# Substitutions in a minibinder against a roadblock/LC7 domain protein

The target was a roadblock/LC7 domain-containing protein from Desulfogranum marinum.

Target sequence: MATVKDFLARVNTIEGVGGCLLVKDDGHILAHLVDGPADYSSLIAICSKQALAIMETSGFSFFRSLSFAQSKGQGLHIFPLQQYYLGVIQQPGYPVEKVISQVNHLLSHVKAGSSKK

Starting binder sequence: NKKFLENVKKLLKLAKKYENKKGVSAEAIFDKKKKYLQIKAKTKDDDDDDDDDEEEWTVKILFD

Co-folded model of the target and the binder:
């Protein structure tokens, strides 16, 4: 099994990804491959709490991803992963849906190893 | 970087308001069958922005 850092390195190989980090729901950084991770960690925790609130009022029990994308600029994507949240920083000029799709592909490999349920 | 993070916070507040309010300041699509909420919004940092006074954002939540 690859380490957490090995997983983040794979996320960073995705075209258009400019960094990533793994954050607990209180903002604690488990691991990161991004400059200035503290600028992102609390935001990821706050945004995840709001996504959970929206999910609950919408009648769902889980959210797969939360994305913020500027049409001509940077993007931020948040993916729940077990008890953590994967934050992915997208570089400008890449399609949002492509980054989401490629991250979900990597996550399916992780979940297939533990989610054979 | 700082401006990006502030805009992310603004867009999150917009998404949260959608859960509590029918009238949002932006276009929102909630598709319960396809399990997503998408908000397209324009944000304005202040009047000093150069030729991009408004930034166009997409906030998307995929549910499971």
């Amino acid at each position: 099994m690859a380490t957490v850092k090995d997983f983040l390195a794979r996320v960073n190989t995705i075209e258009g990804v400019g960094g990533c980090l793994l954050v607990k729901d209180d903002g604690h950084i488990l691991a990161h491959l991004v400059d200035g991770p503290a600028d992102y960690s609390s935001l990821i925790a706050i945004c995840s709490k709001q996504a959970l609130a929206i999910m609950e009022t919408s009648g769902f029990s889980f959210f797969r991803s939360l994305s913020f994308a500027q049409s001509k600029g940077q993007g931020l994507h948040i993916f729940p992963l077990q008890q953590y949240y994967l934050g992915v920083i997208q570089q400008p000029g890449y399609p949002v849906e492509k980054v989401i799709s490629q991250v979900n592909h990597l996550l399916s490999h992780v979940k297939a190893g533990s989610s054979k349920k | 970087n700082k401006k990006f993070l502030e805009n992310v916070k603004k867009l999150l507040k917009l998404a949260k308001k959608y859960e509590n309010k029918k009238g949002v300041s932006a276009e929102a699509i909630f598709d319960k069958k396809k399990k997503y909420l998408q908000i397209k919004a324009k944000t304005k940092d202040d009047d000093d922005d150069d030729d991009d006074d408004e930034e166009e954002w997409t906030v998307k939540i995929l549910f499971d």

Every structure and outcome described here came from computation, and none from laboratory measurement.

1. The binder substitution Leu12Phe had no appreciable predicted effect. In the binder's first helix, leucine had rested against target Ile46, Cys47, Gln50 and Phe68. The larger ring gave up Ile46 and reached Ala51, Ile54 and Leu66, but this wider coverage brought no advantage. The starting design remained the parent sequence, the best so far and the basis for the next mutant.

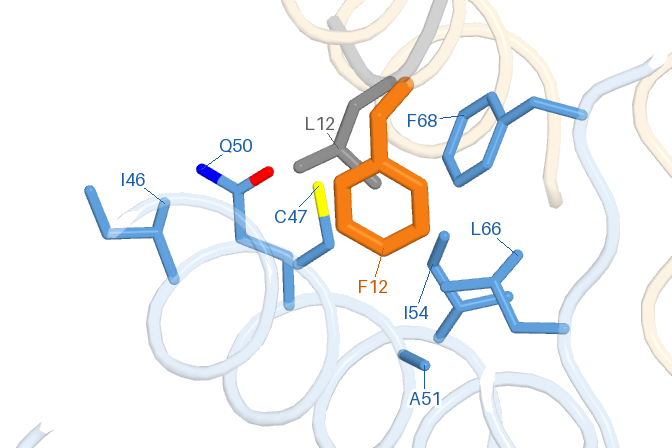
Leu12Phe beside target Cys47, Gln50, Ile54 and Phe68, with the old side chain in gray, the new one in orange and target residues in blue. Here and below, any dashes link polar atoms that lie close in one sampled model; only those that persist from model to model count as bonds in the text.

2. Glu55Arg, in the binder's third strand, was computed to be neutral and was not kept. Arginine preserved the hydrogen bond to target Gln70, and it also lay against target Lys72 and bonded to its backbone. The position apparently accepted either charge.

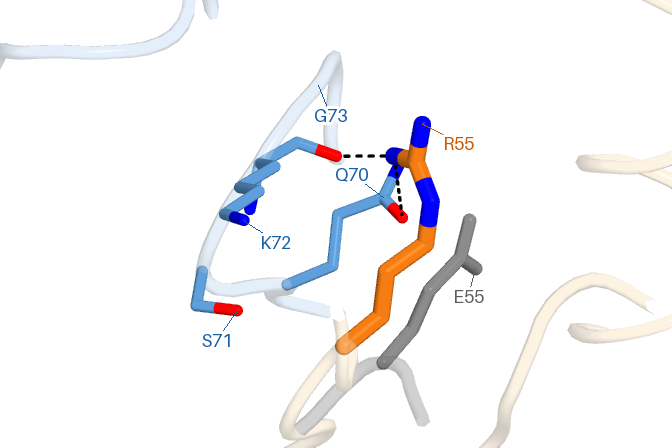
Glu55Arg with target Gln70, Ser71 and Lys72.

3. For Phe63Tyr, the predicted effect was strongly negative. Near the end of the third strand, the phenylalanine had nestled among target Met55, Phe60 and Phe63. The mutant could not be placed on the target with confidence, so its contacts were unknown. Tyrosine adds only a hydroxyl, which probably found neither room nor a partner in this nonpolar site.

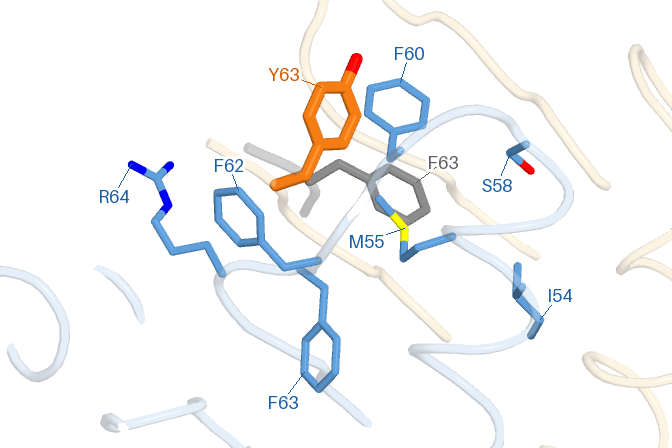
Phe63Tyr with target Met55, Phe60 and Phe63.

4. Leu37Ile together with Phe63His was computed to be highly unfavorable. Binder Leu37, in the second strand, had only grazed target Ile54, whereas binder Phe63 had occupied the hydrophobic site just described. Again no reliable complex emerged. A polar ring at 63 was the likelier cause, in keeping with the tyrosine result, although neither substitution was tested alone.

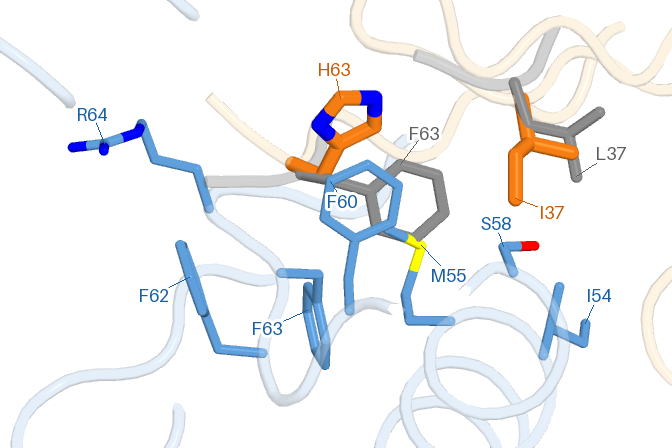
Phe63His and Leu37Ile near target Ile54, Met55, Phe60 and Phe63.

5. Glu19Phe had a positive predicted effect, and this mutant became the parent sequence. The glutamate, in the first helix, had touched target Ile54 and hydrogen-bonded to Thr57, but phenylalanine settled elsewhere, on target Phe68, Ala69 and Gln70. The helix took up a new pose: binder Phe4, formerly near target Leu76, now met target Thr57 and Ser58, and binder Asn7 gained a backbone hydrogen bond to target Gln50. The benefit plausibly came from both the aromatic packing and this rearrangement.

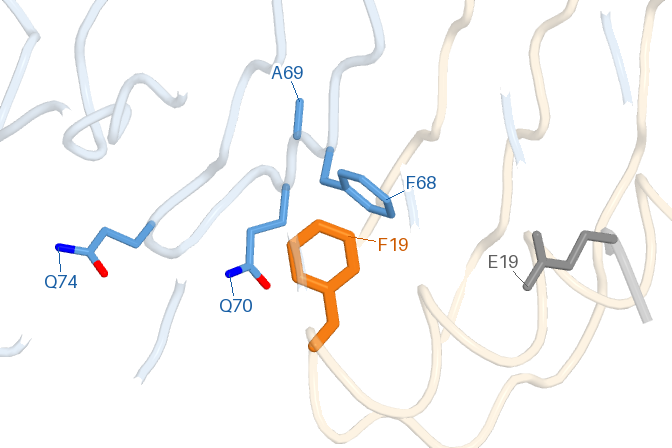
Glu19Phe with target Phe68, Ala69 and Gln70, the old binder laid onto the new pose.

6. The predicted effect of Leu11Glu was sharply negative. In the repositioned helix, leucine had lain against target Gln50, Ile54 and Phe68, and with glutamate there was no dependable pose. Burying a carboxylate against largely nonpolar neighbors would cost it its water without supplying a countercharge.

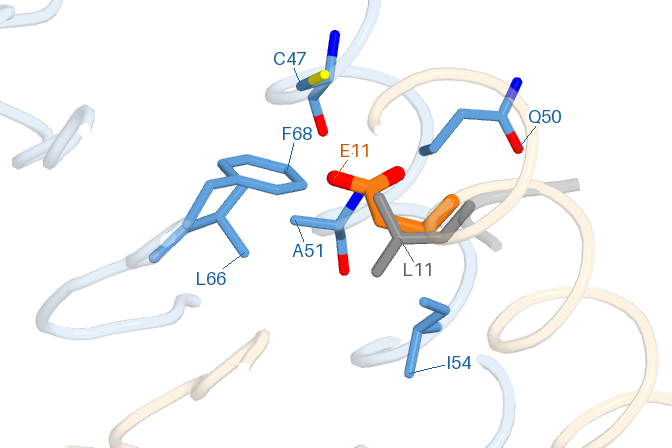
Leu11Glu with target Gln50, Ile54 and Phe68.

7. Asn7Glu made little computed difference, and the parent sequence stood. Glutamate retained both hydrogen bonds to target Gln50 and the packing on Ala53 and Ile54, losing only the bond to the Ala53 backbone. That bond needs a donor, which glutamate's side chain lacks, but it seemed dispensable here.

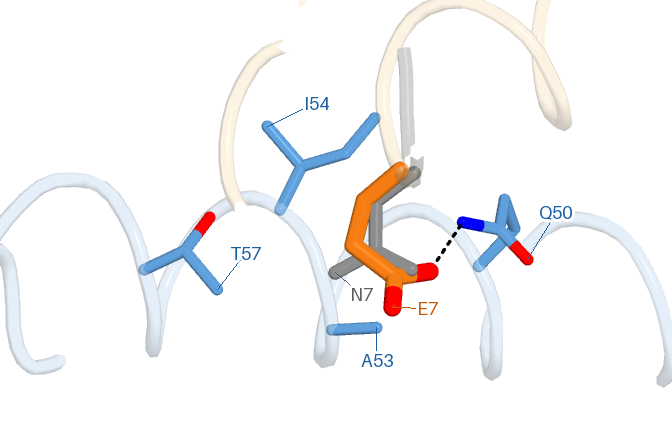
Asn7Glu with target Gln50, Ala53 and Ile54.

8. The pair Lys10Ser and Lys35Leu was computed to be very unfavorable. Binder Lys10, in the first helix, had leaned on target Gln50, and binder Lys35, in the second strand, on target Phe60. No trustworthy pose remained to show what went amiss. Serine is shorter and supports a helix less well, and leucine changes both shape and charge, so either could have been responsible.

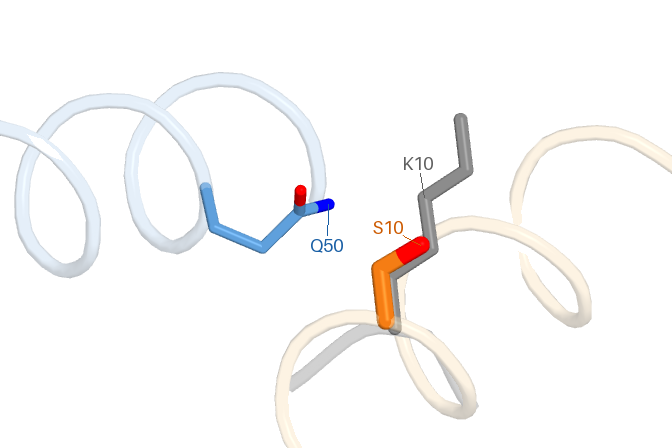
Lys10Ser beside target Gln50.

9. With Thr58Trp the prediction was essentially unchanged, and threonine stayed. This third-strand residue paired with target Ala69 through backbone hydrogen bonds both before and after. The indole added packing on target Ala69 and Gln70 to no evident benefit, suggesting that the main chain did the work at this position.

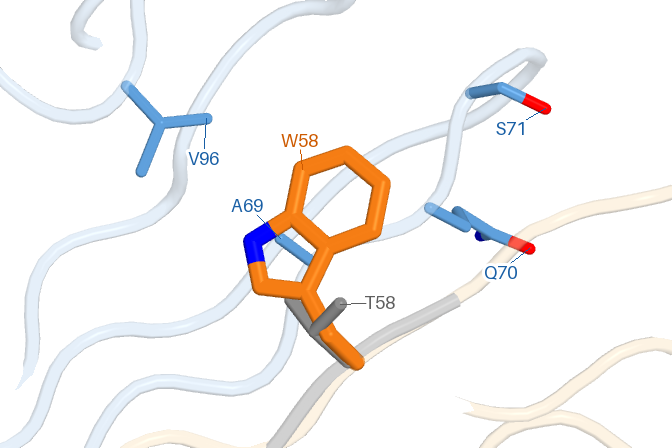
Thr58Trp with target Ala69 and Gln70.

10. Phe19Lys had a large negative predicted effect. Lysine kept target Gln70 but lost Phe68 and Ala69. Along the helix, binder Leu11 exchanged target Phe68 for Cys47, binder Leu14 left target Gln50, and binder Asn7 lost its bond to target Ala53. Both charged residues seen at 19 thus fared worse than phenylalanine, which implied that the ring helped seat the helix.

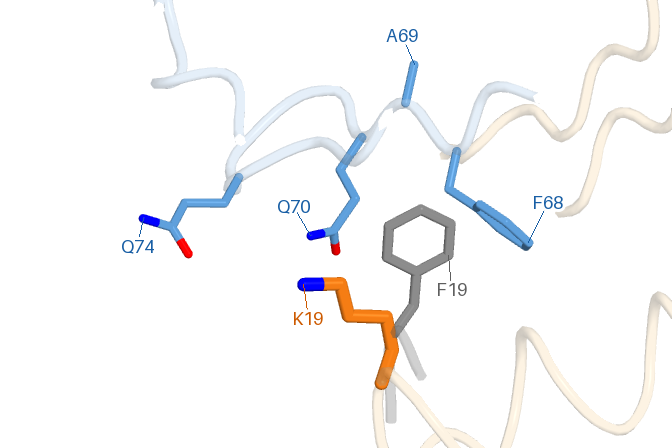
Phe19Lys with target Phe68, Ala69 and Gln70.

11. Combining Phe4Ser with Lys60Arg was computed to be unfavorable. Early in the first helix, serine replaced the ring's packing on target Ile54, Thr57 and Ser58 with hydrogen bonds to Thr57, and nearby binder Asn7 lost several contacts. In the third strand, arginine kept the backbone pairing with target Ser67 and added a salt bridge to Glu97. The new polar bonds may have been poor compensation for the ring, though the two effects were not separated.

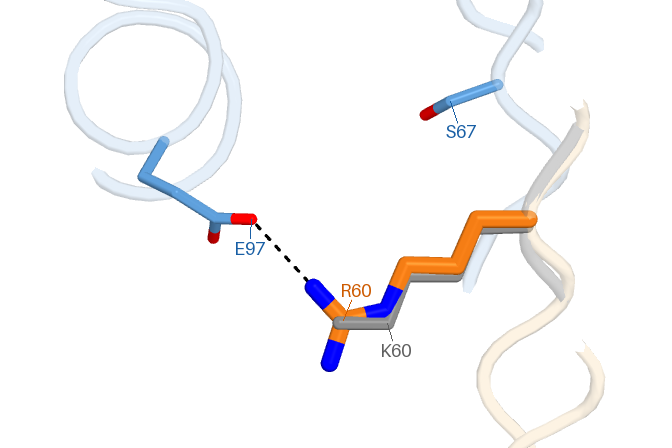
Lys60Arg with target Ser67 and Glu97.

12. The predicted effect of Leu11Phe with Leu14Phe was negative. Both helix positions kept their target partners, with binder Phe11 adding Leu66 and binder Phe14 adding Leu43. Binder Lys3 also reached target Thr57, but binder Asn7 lost its backbone bond to target Gln50, and binder Lys10 its packing there. Two rigid rings may have nudged the helix out of its best fit.

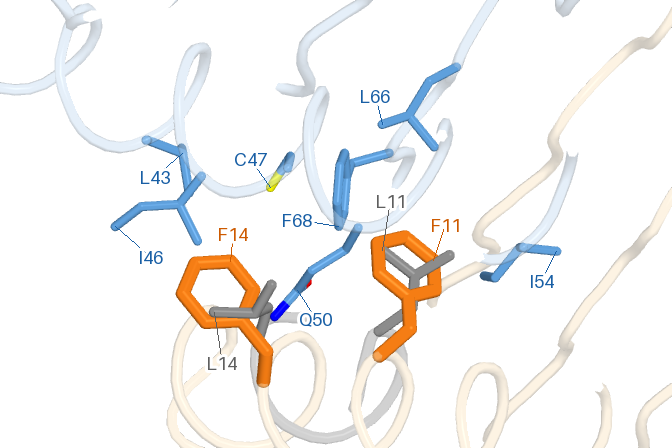
Leu11Phe and Leu14Phe with target Leu43, Ile46, Gln50, Leu66 and Phe68.

13. Asp53Asn plus Ile61Tyr was computed to be strongly unfavorable. Neutralizing the binder's loop aspartate removed its salt bridge to target Lys72. In the third strand, tyrosine kept isoleucine's contacts with target Ala51, Ile54, Phe63 and Leu66 and bonded to the Ala51 backbone. However, binder Leu37 lost target Ile54, and binder Phe63 lost target Met55. Crowding by the tyrosine, the missing charge pair, or both could account for the decline.

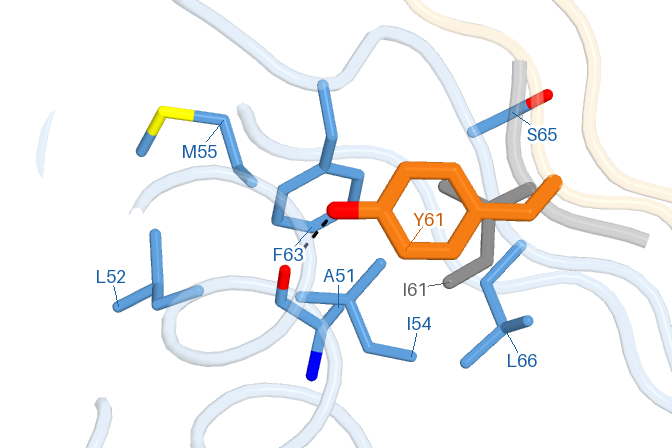
Ile61Tyr with target Ala51, Ile54, Met55, Phe63 and Leu66.

14. Leu11Met with Leu62Phe was neutral in the prediction and was not carried forward. Methionine held leucine's partners and extended to target Ala51 and Leu66, while binder Val8 lost target Ile54. Residue 62, in the third strand, kept its backbone bonds to target Arg64 and Ser65. A flexible nonpolar chain evidently suited position 11 far better than glutamate had.

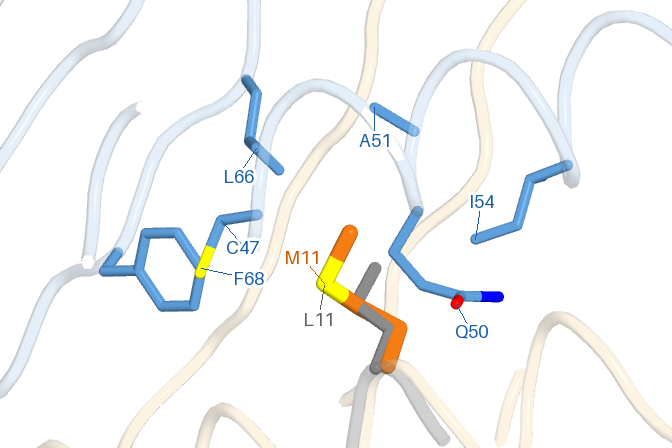
Leu11Met with target Ala51, Ile54, Leu66 and Phe68.

15. Leu62Asn likewise produced no clear computed change, leaving the parent sequence in place. The backbone bonds to target Arg64 and Ser65 persisted, the amide added a hydrogen bond to Ser65, and binder Lys3 touched target Thr57. With aliphatic, aromatic and polar residues all tolerated, this position appeared to contribute chiefly its backbone.

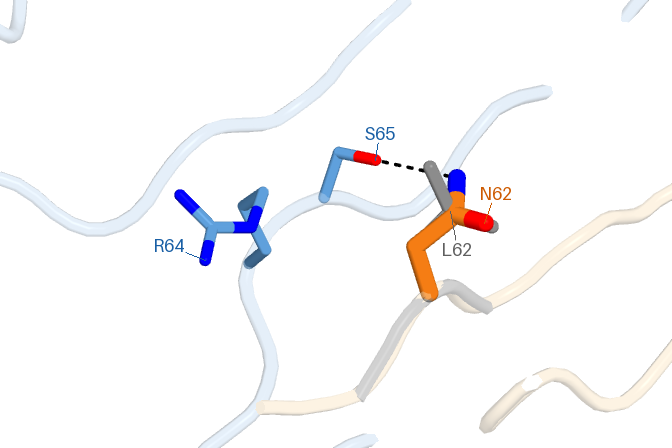
Leu62Asn with target Arg64 and Ser65.

16. Ala15Ile and Asp64Gln together were computed to be favorable, and both entered the parent sequence. In the first helix, isoleucine presented a larger nonpolar surface to target Phe68, which alanine had already touched. The terminal glutamine kept aspartate's backbone pairing and packing with target Phe62 and added packing on Arg64.

Nearby contacts shifted as well. Binder Trp57 gained target Phe68, binder Phe19 gained target Leu43, and binder Leu11 traded target Phe68 for Cys47, while binder Leu14 and Leu37 lost target Cys47 and Ile54, respectively. A better fit around target Phe68 was plausible, but neither substitution could be credited alone.

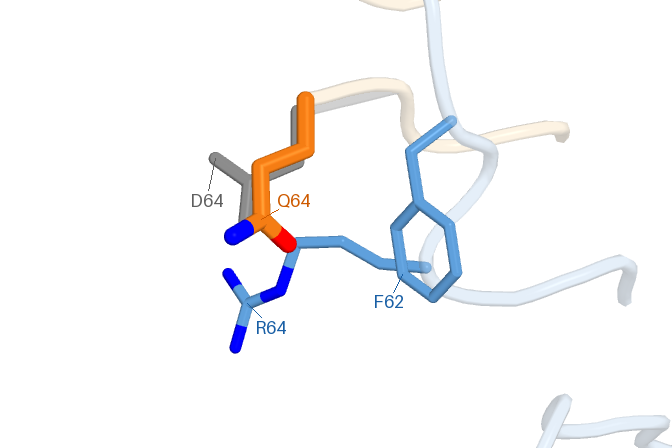
Asp64Gln with target Phe62 and Arg64.

17. For Phe30Leu with Lys32Arg, the predicted effect was severely negative. The phenylalanine, in the binder's first strand, had covered target Ser58 and Phe60, whereas leucine made no lasting contact. In the adjoining loop, arginine bonded to the backbone of target Ser58, which lysine had scarcely reached. Contact with target Phe63 also passed from binder Phe63 to binder Ile61. Loss of the ring probably loosened this aromatic cluster, although arginine may have contributed.

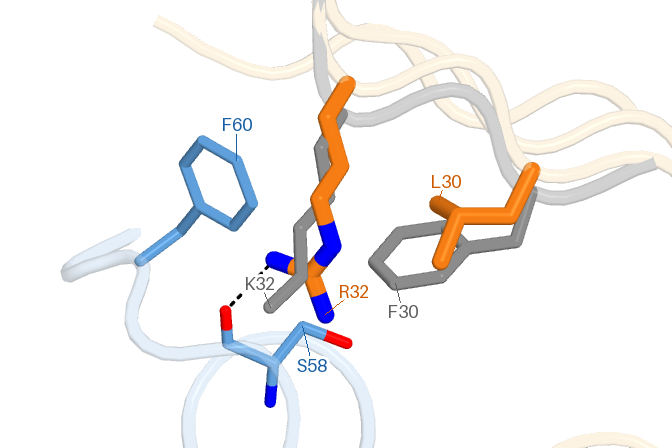
Lys32Arg and Phe30Leu with target Ser58 and Phe60.

18. Asn7Glu paired with Lys13Gly was computed to be unfavorable, and neither was kept. Glutamate hydrogen-bonded to target Gln50 but lacked asparagine's bonds to target Ala53 and Thr57. Helix residue 13 had no stable target contact in either form. Around target Phe68, binder Phe19 lost contact as binder Leu11 and Val59 gained it, and binder Lys21 lost its bond to target Gln70. Because Asn7Glu had been neutral alone, helix weakening by glycine was a reasonable suspect, though that earlier test used a different parent sequence.

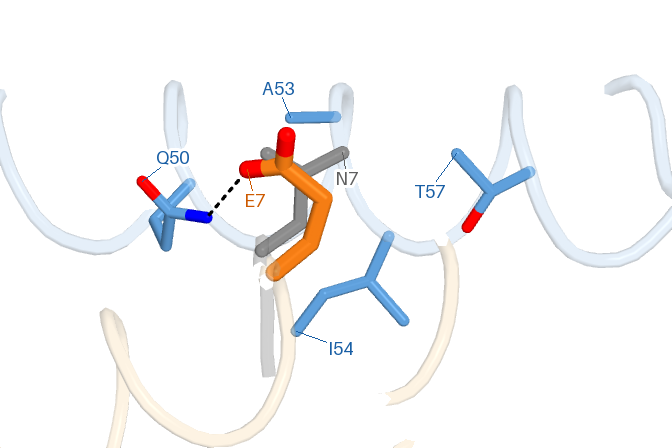
Asn7Glu with target Gln50, Ala53, Ile54 and Thr57.

The best design overall was mutant 16, carrying Ala15Ile, Glu19Phe and Asp64Gln. It was computed to be far more favorable than the start, and its interface was predicted with confidence.

Final binder sequence: NKKFLENVKKLLKLIKKYFNKKGVSAEAIFDKKKKYLQIKAKTKDDDDDDDDDEEEWTVKILFQ

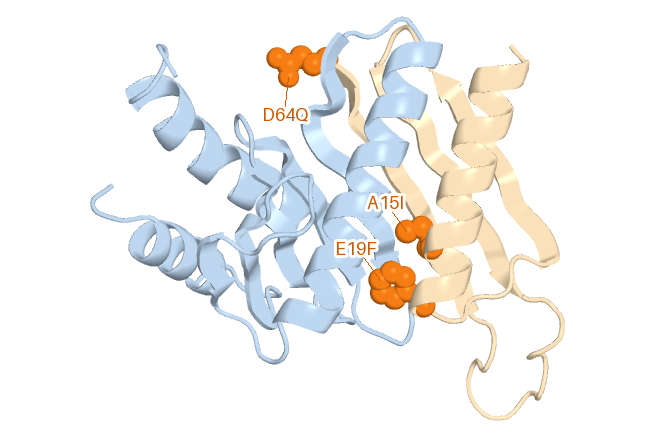
The final complex, with the target in pale blue, the binder in pale orange and the side chains that differ from the start as orange spheres.

The predictions favored a binder that paired one strand with the target's sheet and laid a helix over the neighboring nonpolar surface. Binder residues 56, 58, 60, 62 and 64 made backbone bonds along the target from Ser71 to Phe62, and the side chains at 58 and 62 could vary widely. In the helix, the preferred arrangement had phenylalanine at 19 and isoleucine at 15 against target Phe68, leucine or methionine at 11, and phenylalanine at 4 over target Ile54, Thr57 and Ser58. At the strand's end, the predictions favored phenylalanine at 63 among target Met55, Phe60 and Phe63, supported by binder Phe30 and Ile61 and followed by glutamine at 64. The preferences at 4, 15, 30, 61 and 64 rested only on paired substitutions.

The clearest things to avoid were a polar ring at 63, glutamate at 11 and charge at 19. Paired substitutions also argued against aromatic rings at both 11 and 14, glycine within the helix, and giving up binder Lys10 and Lys35 together or the Asp53 salt bridge to target Lys72. Extra hydrogen bonds and added bulk did not reliably help; the predictions favored nonpolar side chains sized to fit their sites.